An exposed-looking phenylalanine, set in a loop beside glycine, alanines and proline, marks this site on the target, a bacterial ASCH domain-containing protein. The binder is a nanobody (VHH).

Target sequence: MRILKLAVKEKYFNEIKQGTKTEEYRLVKKYWGKRLLKEYDEVHITLGYPRKDEKEKILKFKWASYEVKTIQHDEFGAAPVRVYAIKLEERIYD

Starting nanobody: DVQLVESGGGLVQAGGSLRLSCAASGFTFSDNDMYWGRQAPGKGREWVSGILVDPVVIAYASSVKGRFTISRDNAKNTLYLQMNNLKPEDTALYYCAKINEDAPDRPTFDDAYYWGQGTQVTVSS

Modelled complex:
Amino acid sequence: MRILKLAVKEKYFNEIKQGTKTEEYRLVKKYWGKRLLKEYDEVHITLGYPRKDEKEKILKFKWASYEVKTIQHDEFGAAPVRVYAIKLEERIYD
Amino acid sequence: DVQLVESGGGLVQAGGSLRLSCAASGFTFSDNDMYWGRQAPGKGREWVSGILVDPVVIAYASSVKGRFTISRDNAKNTLYLQMNNLKPEDTALYYCAKINEDAPDRPTFDDAYYWGQGTQVTVSS
């Protein structure tokens, strides 16, 4: 099983948990381009770097897809930036 | 090694014009989105303008739209900012920038970009 783990800030963790945020963004750069060429089974959204028994700090999704988008988001200083938008569509519950 | 060297700053009267240049090296310039930022005394660094490639997007902060024009010359590996109708509030250290390939997964605004050393623009009233 290959898992893509994405650490996020608490605000975004809660939005993803509530289902109001359905994509996670990473800047288009060589590191992410290479990482997203791999085939994944699951995406795990984490609050920091939890232990395996801290299940409330891990949201699991079936790997679906990503697209490249231009966005303006406060975390990048209001500038328009290219991002990989990783889809968070089908949640997996333990 | 990535190098971004800004030039063209100076002292200018309100209403005047300046053209900034940024000489780029150490990466494939034509493949990279490029940005201008600025930092006024006592303030944080702010985004001014960007020129993104493939597809091309050109954008400006609301405070400079209609007065500033970003452009690039890929043959010369040079980014430009034409600044017209300058105002005292445009006084700042102006920086050329590109996406920082070594940035952490969740960068701050300062960490997300590789910034040049800056060129000072001073607009007197």

Every complex here is a model, and every outcome a prediction rather than a measurement. Numbering runs sequentially along each chain, without an antibody scheme.

## Round 1

Q: What does D105I do in the binder's CDR3?

A: It ranks lower than the start. The aspartate grazes target R26, Y31 and W32, while the isoleucine cannot be placed reliably. Losing a negative charge near the arginine may be the cost.

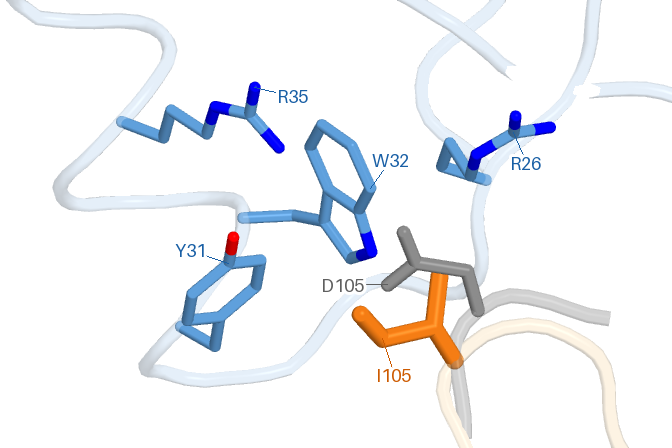
D105I beside target R26, Y31, W32 and R35, with the old side chain gray, the new one orange and target residues blue. Dashes in these pictures mark polar contacts in a single prediction; the discussion ignores those that don't recur across predictions.

## Round 2

Q: How does neighboring R106Y fare?

A: Predicted affinity is far higher, and this becomes the working design. The arginine rests on target Y12, close to the like-charged R26. Tyrosine keeps the Y12 contact, adds target V8 and K9, and hydrogen-bonds to E24, probably improving fit while relieving repulsion. Binder D33 and D105 gain salt bridges to target R82 and R26 respectively, though binder P55 stops leaning on R82.

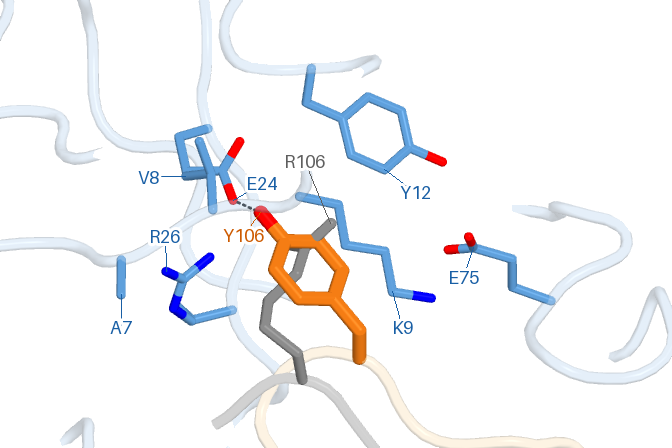
R106Y among target V8, K9, Y12, E24 and R26.

## Round 3

Q: What follows from the charge reversal D54R in CDR2?

A: It ranks higher and is carried forward. Both residues hydrogen-bond to target R82 through their backbone, and binder D33 loses its salt bridge there, so the contacts do not explain the gain.

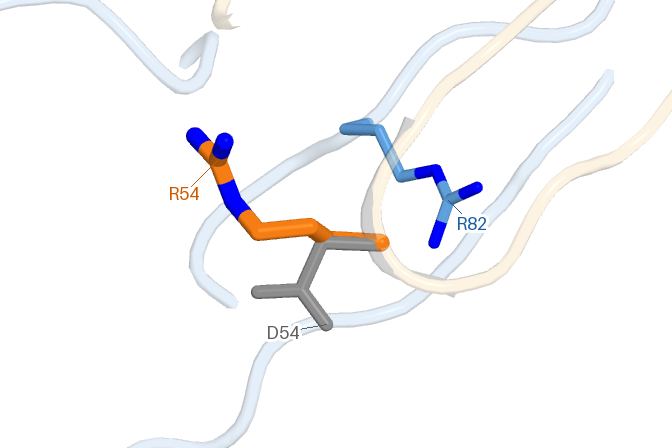
D54R beside target R82.

## Round 4

Q: What about F109H in CDR3?

A: The modelled interaction gets much weaker. Phenylalanine lies against target F76 and G77 and shares a backbone hydrogen bond with E75, whereas histidine only brushes G77. Binder A112 also loses target F76. This loop seems to prefer the larger, nonpolar ring.

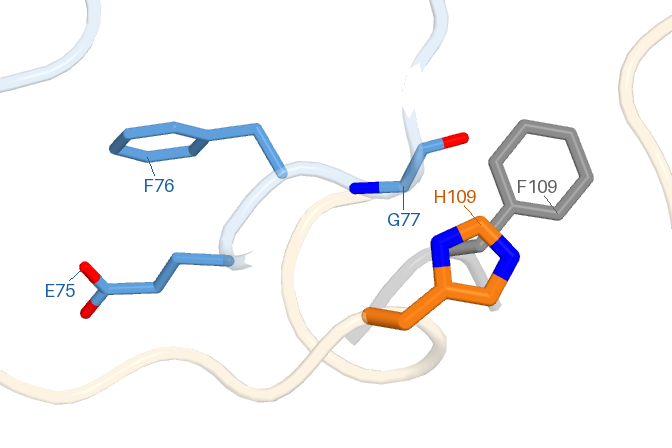
F109H at target E75, F76 and G77.

## Round 5

Q: Does Y35W in CDR1 make a difference?

A: The ranking is about level, so tyrosine stays. Either ring hydrogen-bonds to the backbone of target P80, and packing shifts from target A79 to V81, apparently an even trade.

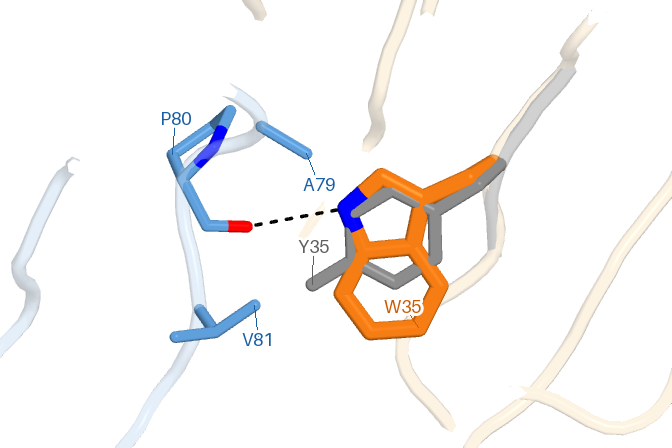
Y35W near target A79, P80 and V81.

## Round 6

Q: How does T108E in CDR3 compare?

A: It underperforms badly in silico. Threonine skims target E75, and glutamate forms a salt bridge with target K9. However, binder D105 loses its hold on target R26 and W32, which likely outweighs the new charge pair.

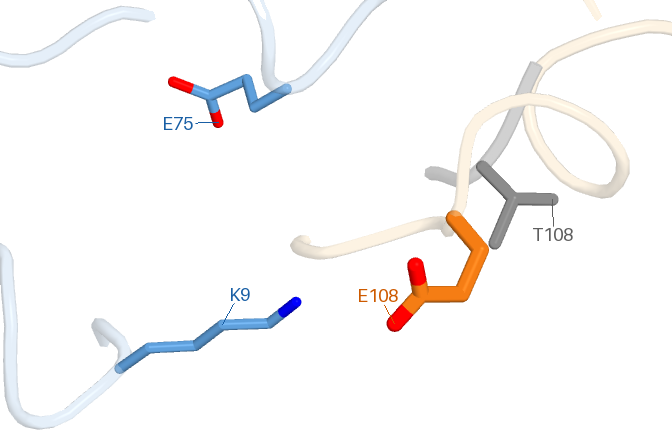
T108E with target K9 and E75.

## Round 7

Q: What happens when D102G removes a CDR3 side chain?

A: Predicted affinity hardly moves, and the change is dropped. Both residues only graze target K29, suggesting the acid contributes little.

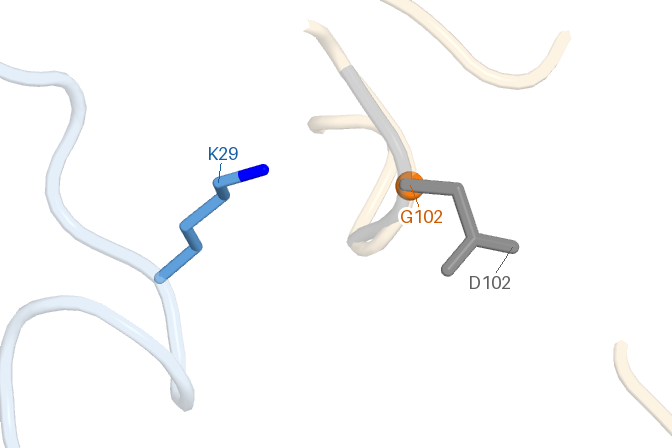
D102G beside target K29.

## Round 8

Q: What does I99Y do at the start of CDR3?

A: It ranks far lower. Isoleucine lightly touches target L27, V28 and K29, while tyrosine has no dependable placement. The ring may be too bulky here.

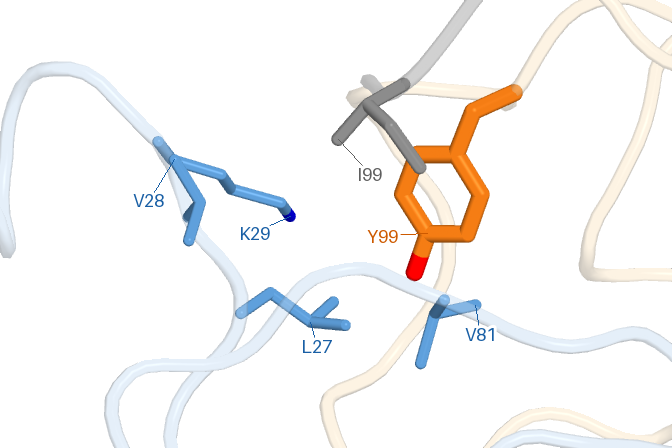
I99Y near target L27, V28, K29 and V81.

## Round 9

Q: And P55A in CDR2?

A: It performs about equally in silico, and proline stays. Backbone hydrogen bonds from binder positions 53, 54 and 55 to target R82 disappear, but binder D33 regains its salt bridge to that arginine, perhaps compensating.

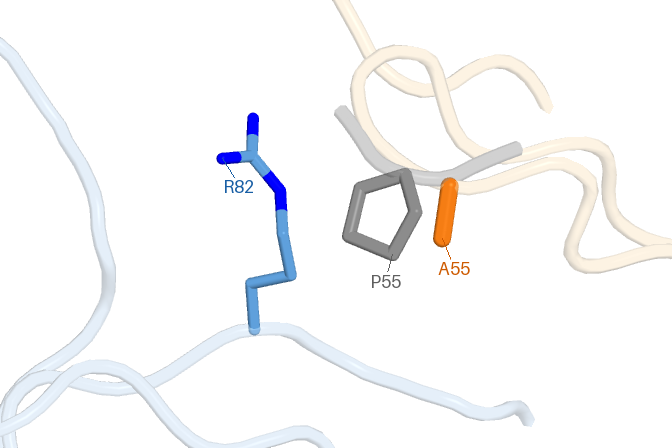
P55A beside target R82.

## Round 10

Q: What comes of removing a CDR3 hydroxyl with Y113F?

A: The modelled interaction gets stronger, and the change joins the working design. Both rings brush target A79 and V81, and a faint contact with F76 goes. Binder Y35 now settles against target P80, and binder P107 against target L27, so the benefit may be indirect.

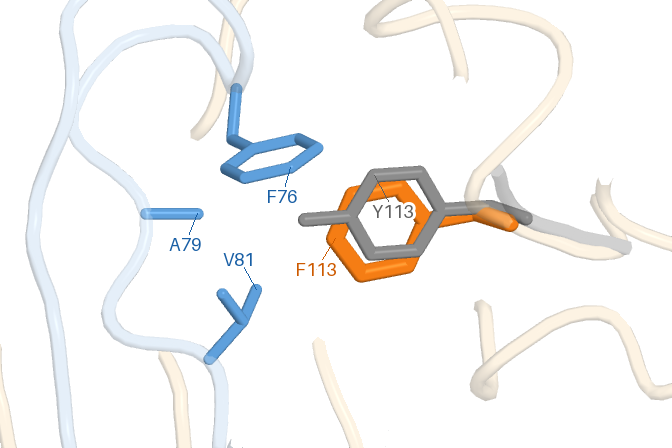
Y113F near target F76, A79 and V81.

## Round 11

Q: How does the longer acid of D105E fare in CDR3?

A: Predicted affinity is lower. The salt bridge to target R26 survives, but the hydrogen bond to target W32 gives way to simple packing. Aspartate seems the better length for bonding to both.

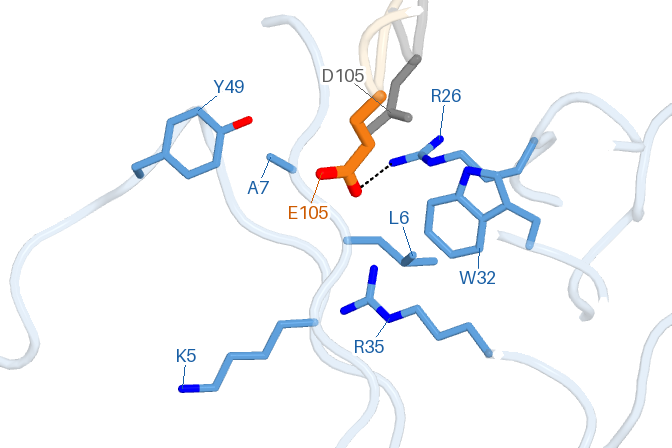
D105E amid target residues including R26, W32 and R35.

## Round 12

Q: What is the effect of P107L in CDR3?

A: It is computed to be strongly unfavorable. Proline nestles against target L27 and F76, while leucine merely skims E75 and F76. Binder E101, D105 and Y106 also lose contacts, suggesting that proline's rigidity shapes the loop.

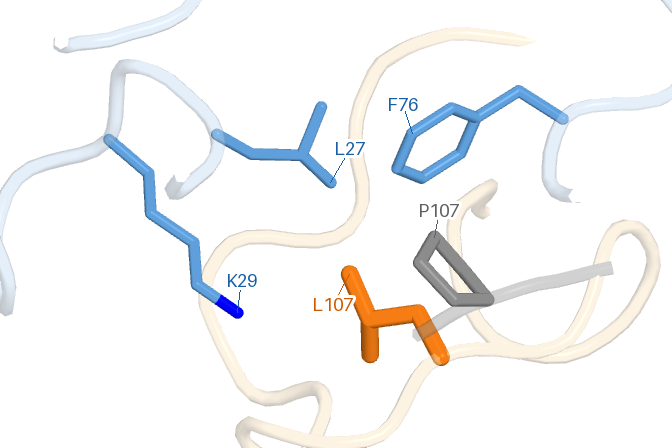
P107L with target L27, K29 and F76.

## Round 13

Q: How does I99Y fare now that the binder carries F113?

A: Again it ranks far lower. Tyrosine now rests on target L27, replacing isoleucine's light touches along L27 to K29 and at V81. Crowding is plausible, but the contacts alone do not explain the drop.

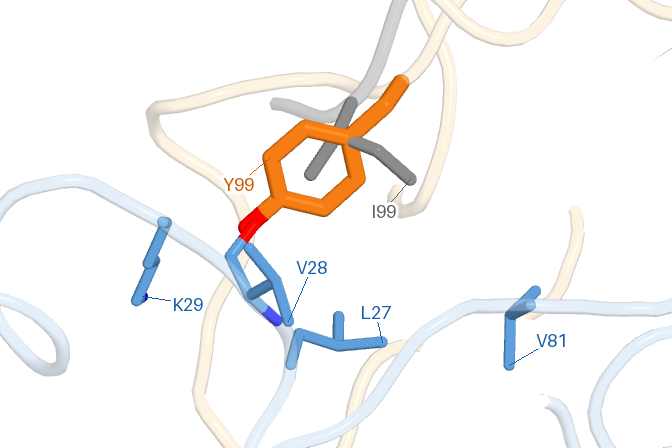
I99Y beside target L27, V28, K29 and V81.

## Round 14

Q: What does shortening a CDR3 acid with E101D do?

A: The modelled interaction weakens. The residue's backbone still bonds to target K29, but it loses its packing against K29 and K30 and its hydrogen bond to the K30 backbone. Aspartate probably lacks the reach.

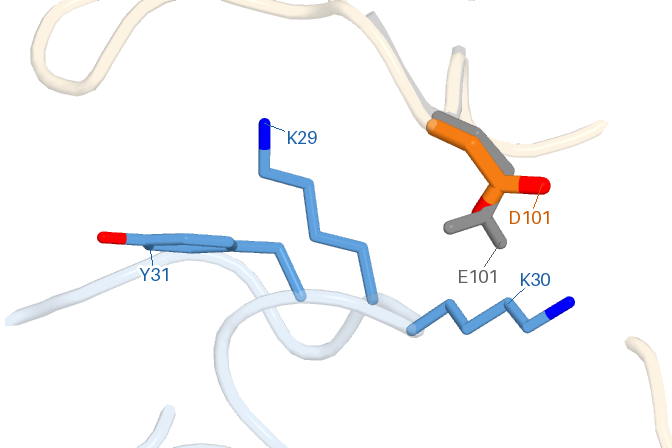
E101D near target K29, K30 and Y31.

## Round 15

Q: What if Y106R restores the original CDR3 residue?

A: It underperforms the working design in silico. Arginine keeps target Y12 and forms a salt bridge with E24, but gives up V8 and K9 and brings positive charge near R26. That may be why binder D105 loses its salt bridge.

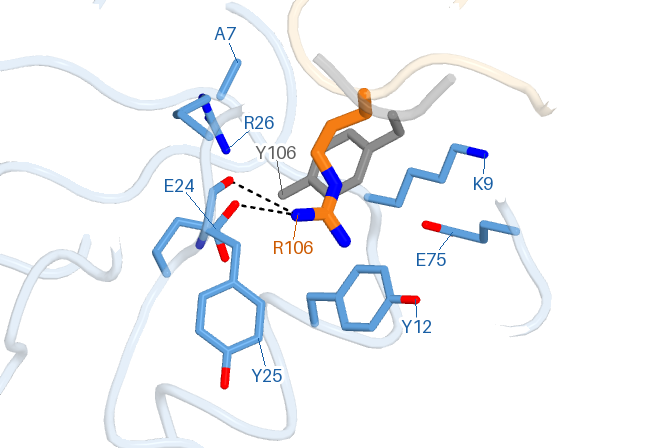
Y106R among target K9, Y12, E24 and R26.

## Round 16

Q: Where does V53Y in CDR2 rank?

A: About the same, so valine stays. A backbone hydrogen bond to target R82 gives way to a glancing contact, suggesting that this bond is dispensable.

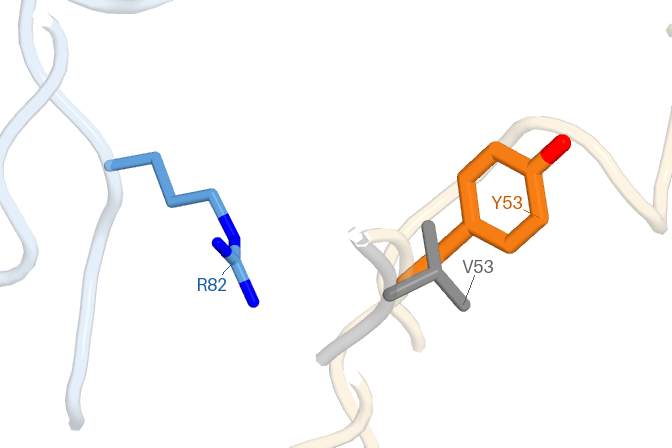
V53Y beside target R82.

## Round 17

Q: What does A112F bring to CDR3?

A: Predicted affinity is much lower. Phenylalanine keeps alanine's contact with target F76 and adds L27, but binder P107 loses both. The ring appears to displace the proline.

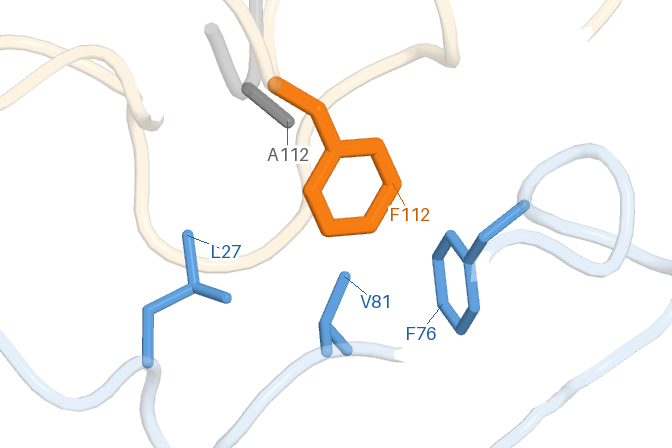
A112F with target L27, F76 and V81.

## The resulting design

The best design carries D54R/R106Y/Y113F and ranks far higher than the start, with a confidently predicted interface.

Final sequence: DVQLVESGGGLVQAGGSLRLSCAASGFTFSDNDMYWGRQAPGKGREWVSGILVRPVVIAYASSVKGRFTISRDNAKNTLYLQMNNLKPEDTALYYCAKINEDAPDYPTFDDAFYWGQGTQVTVSS

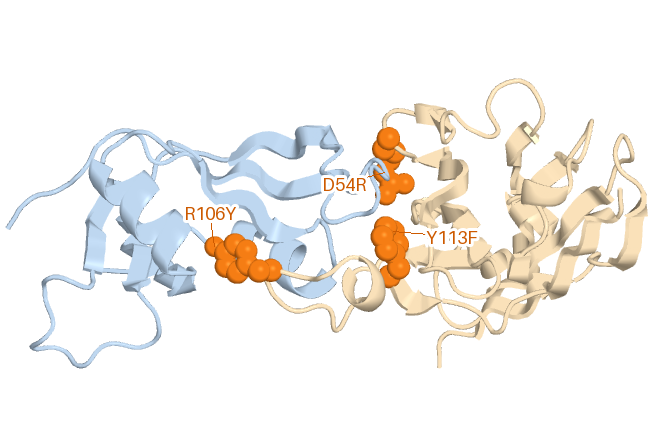
The final complex, with the target pale blue, the binder pale orange and the D54R/R106Y/Y113F side chains as orange spheres.

## What this target wants

The predictions favor an interface carried mainly by CDR3. Binder position 106 prefers tyrosine, which covers target V8, K9 and Y12 and bonds to E24. Acid length matters: aspartate suits binder 105, facing target R26 and W32, and glutamate suits binder 101, facing target K29 and K30. Around target F76, the models favor the binder's rigid P107, aromatic F109 and small A112, with F113 nearby.

Binder Y35, W47, L52 and A59 cover the target loop around P80, while binder D33 and the CDR2 backbone meet target R82 in the final model. This side tolerates the changes tried at binder 35, 53 and 55, and favors arginine at 54 for unclear reasons.

In the binder, the predictions argue against large rings at 99 and 112, arginine at 106, leucine at 107, glutamate at 108 and histidine at 109. A new contact can be a poor trade when it costs a neighbor its own.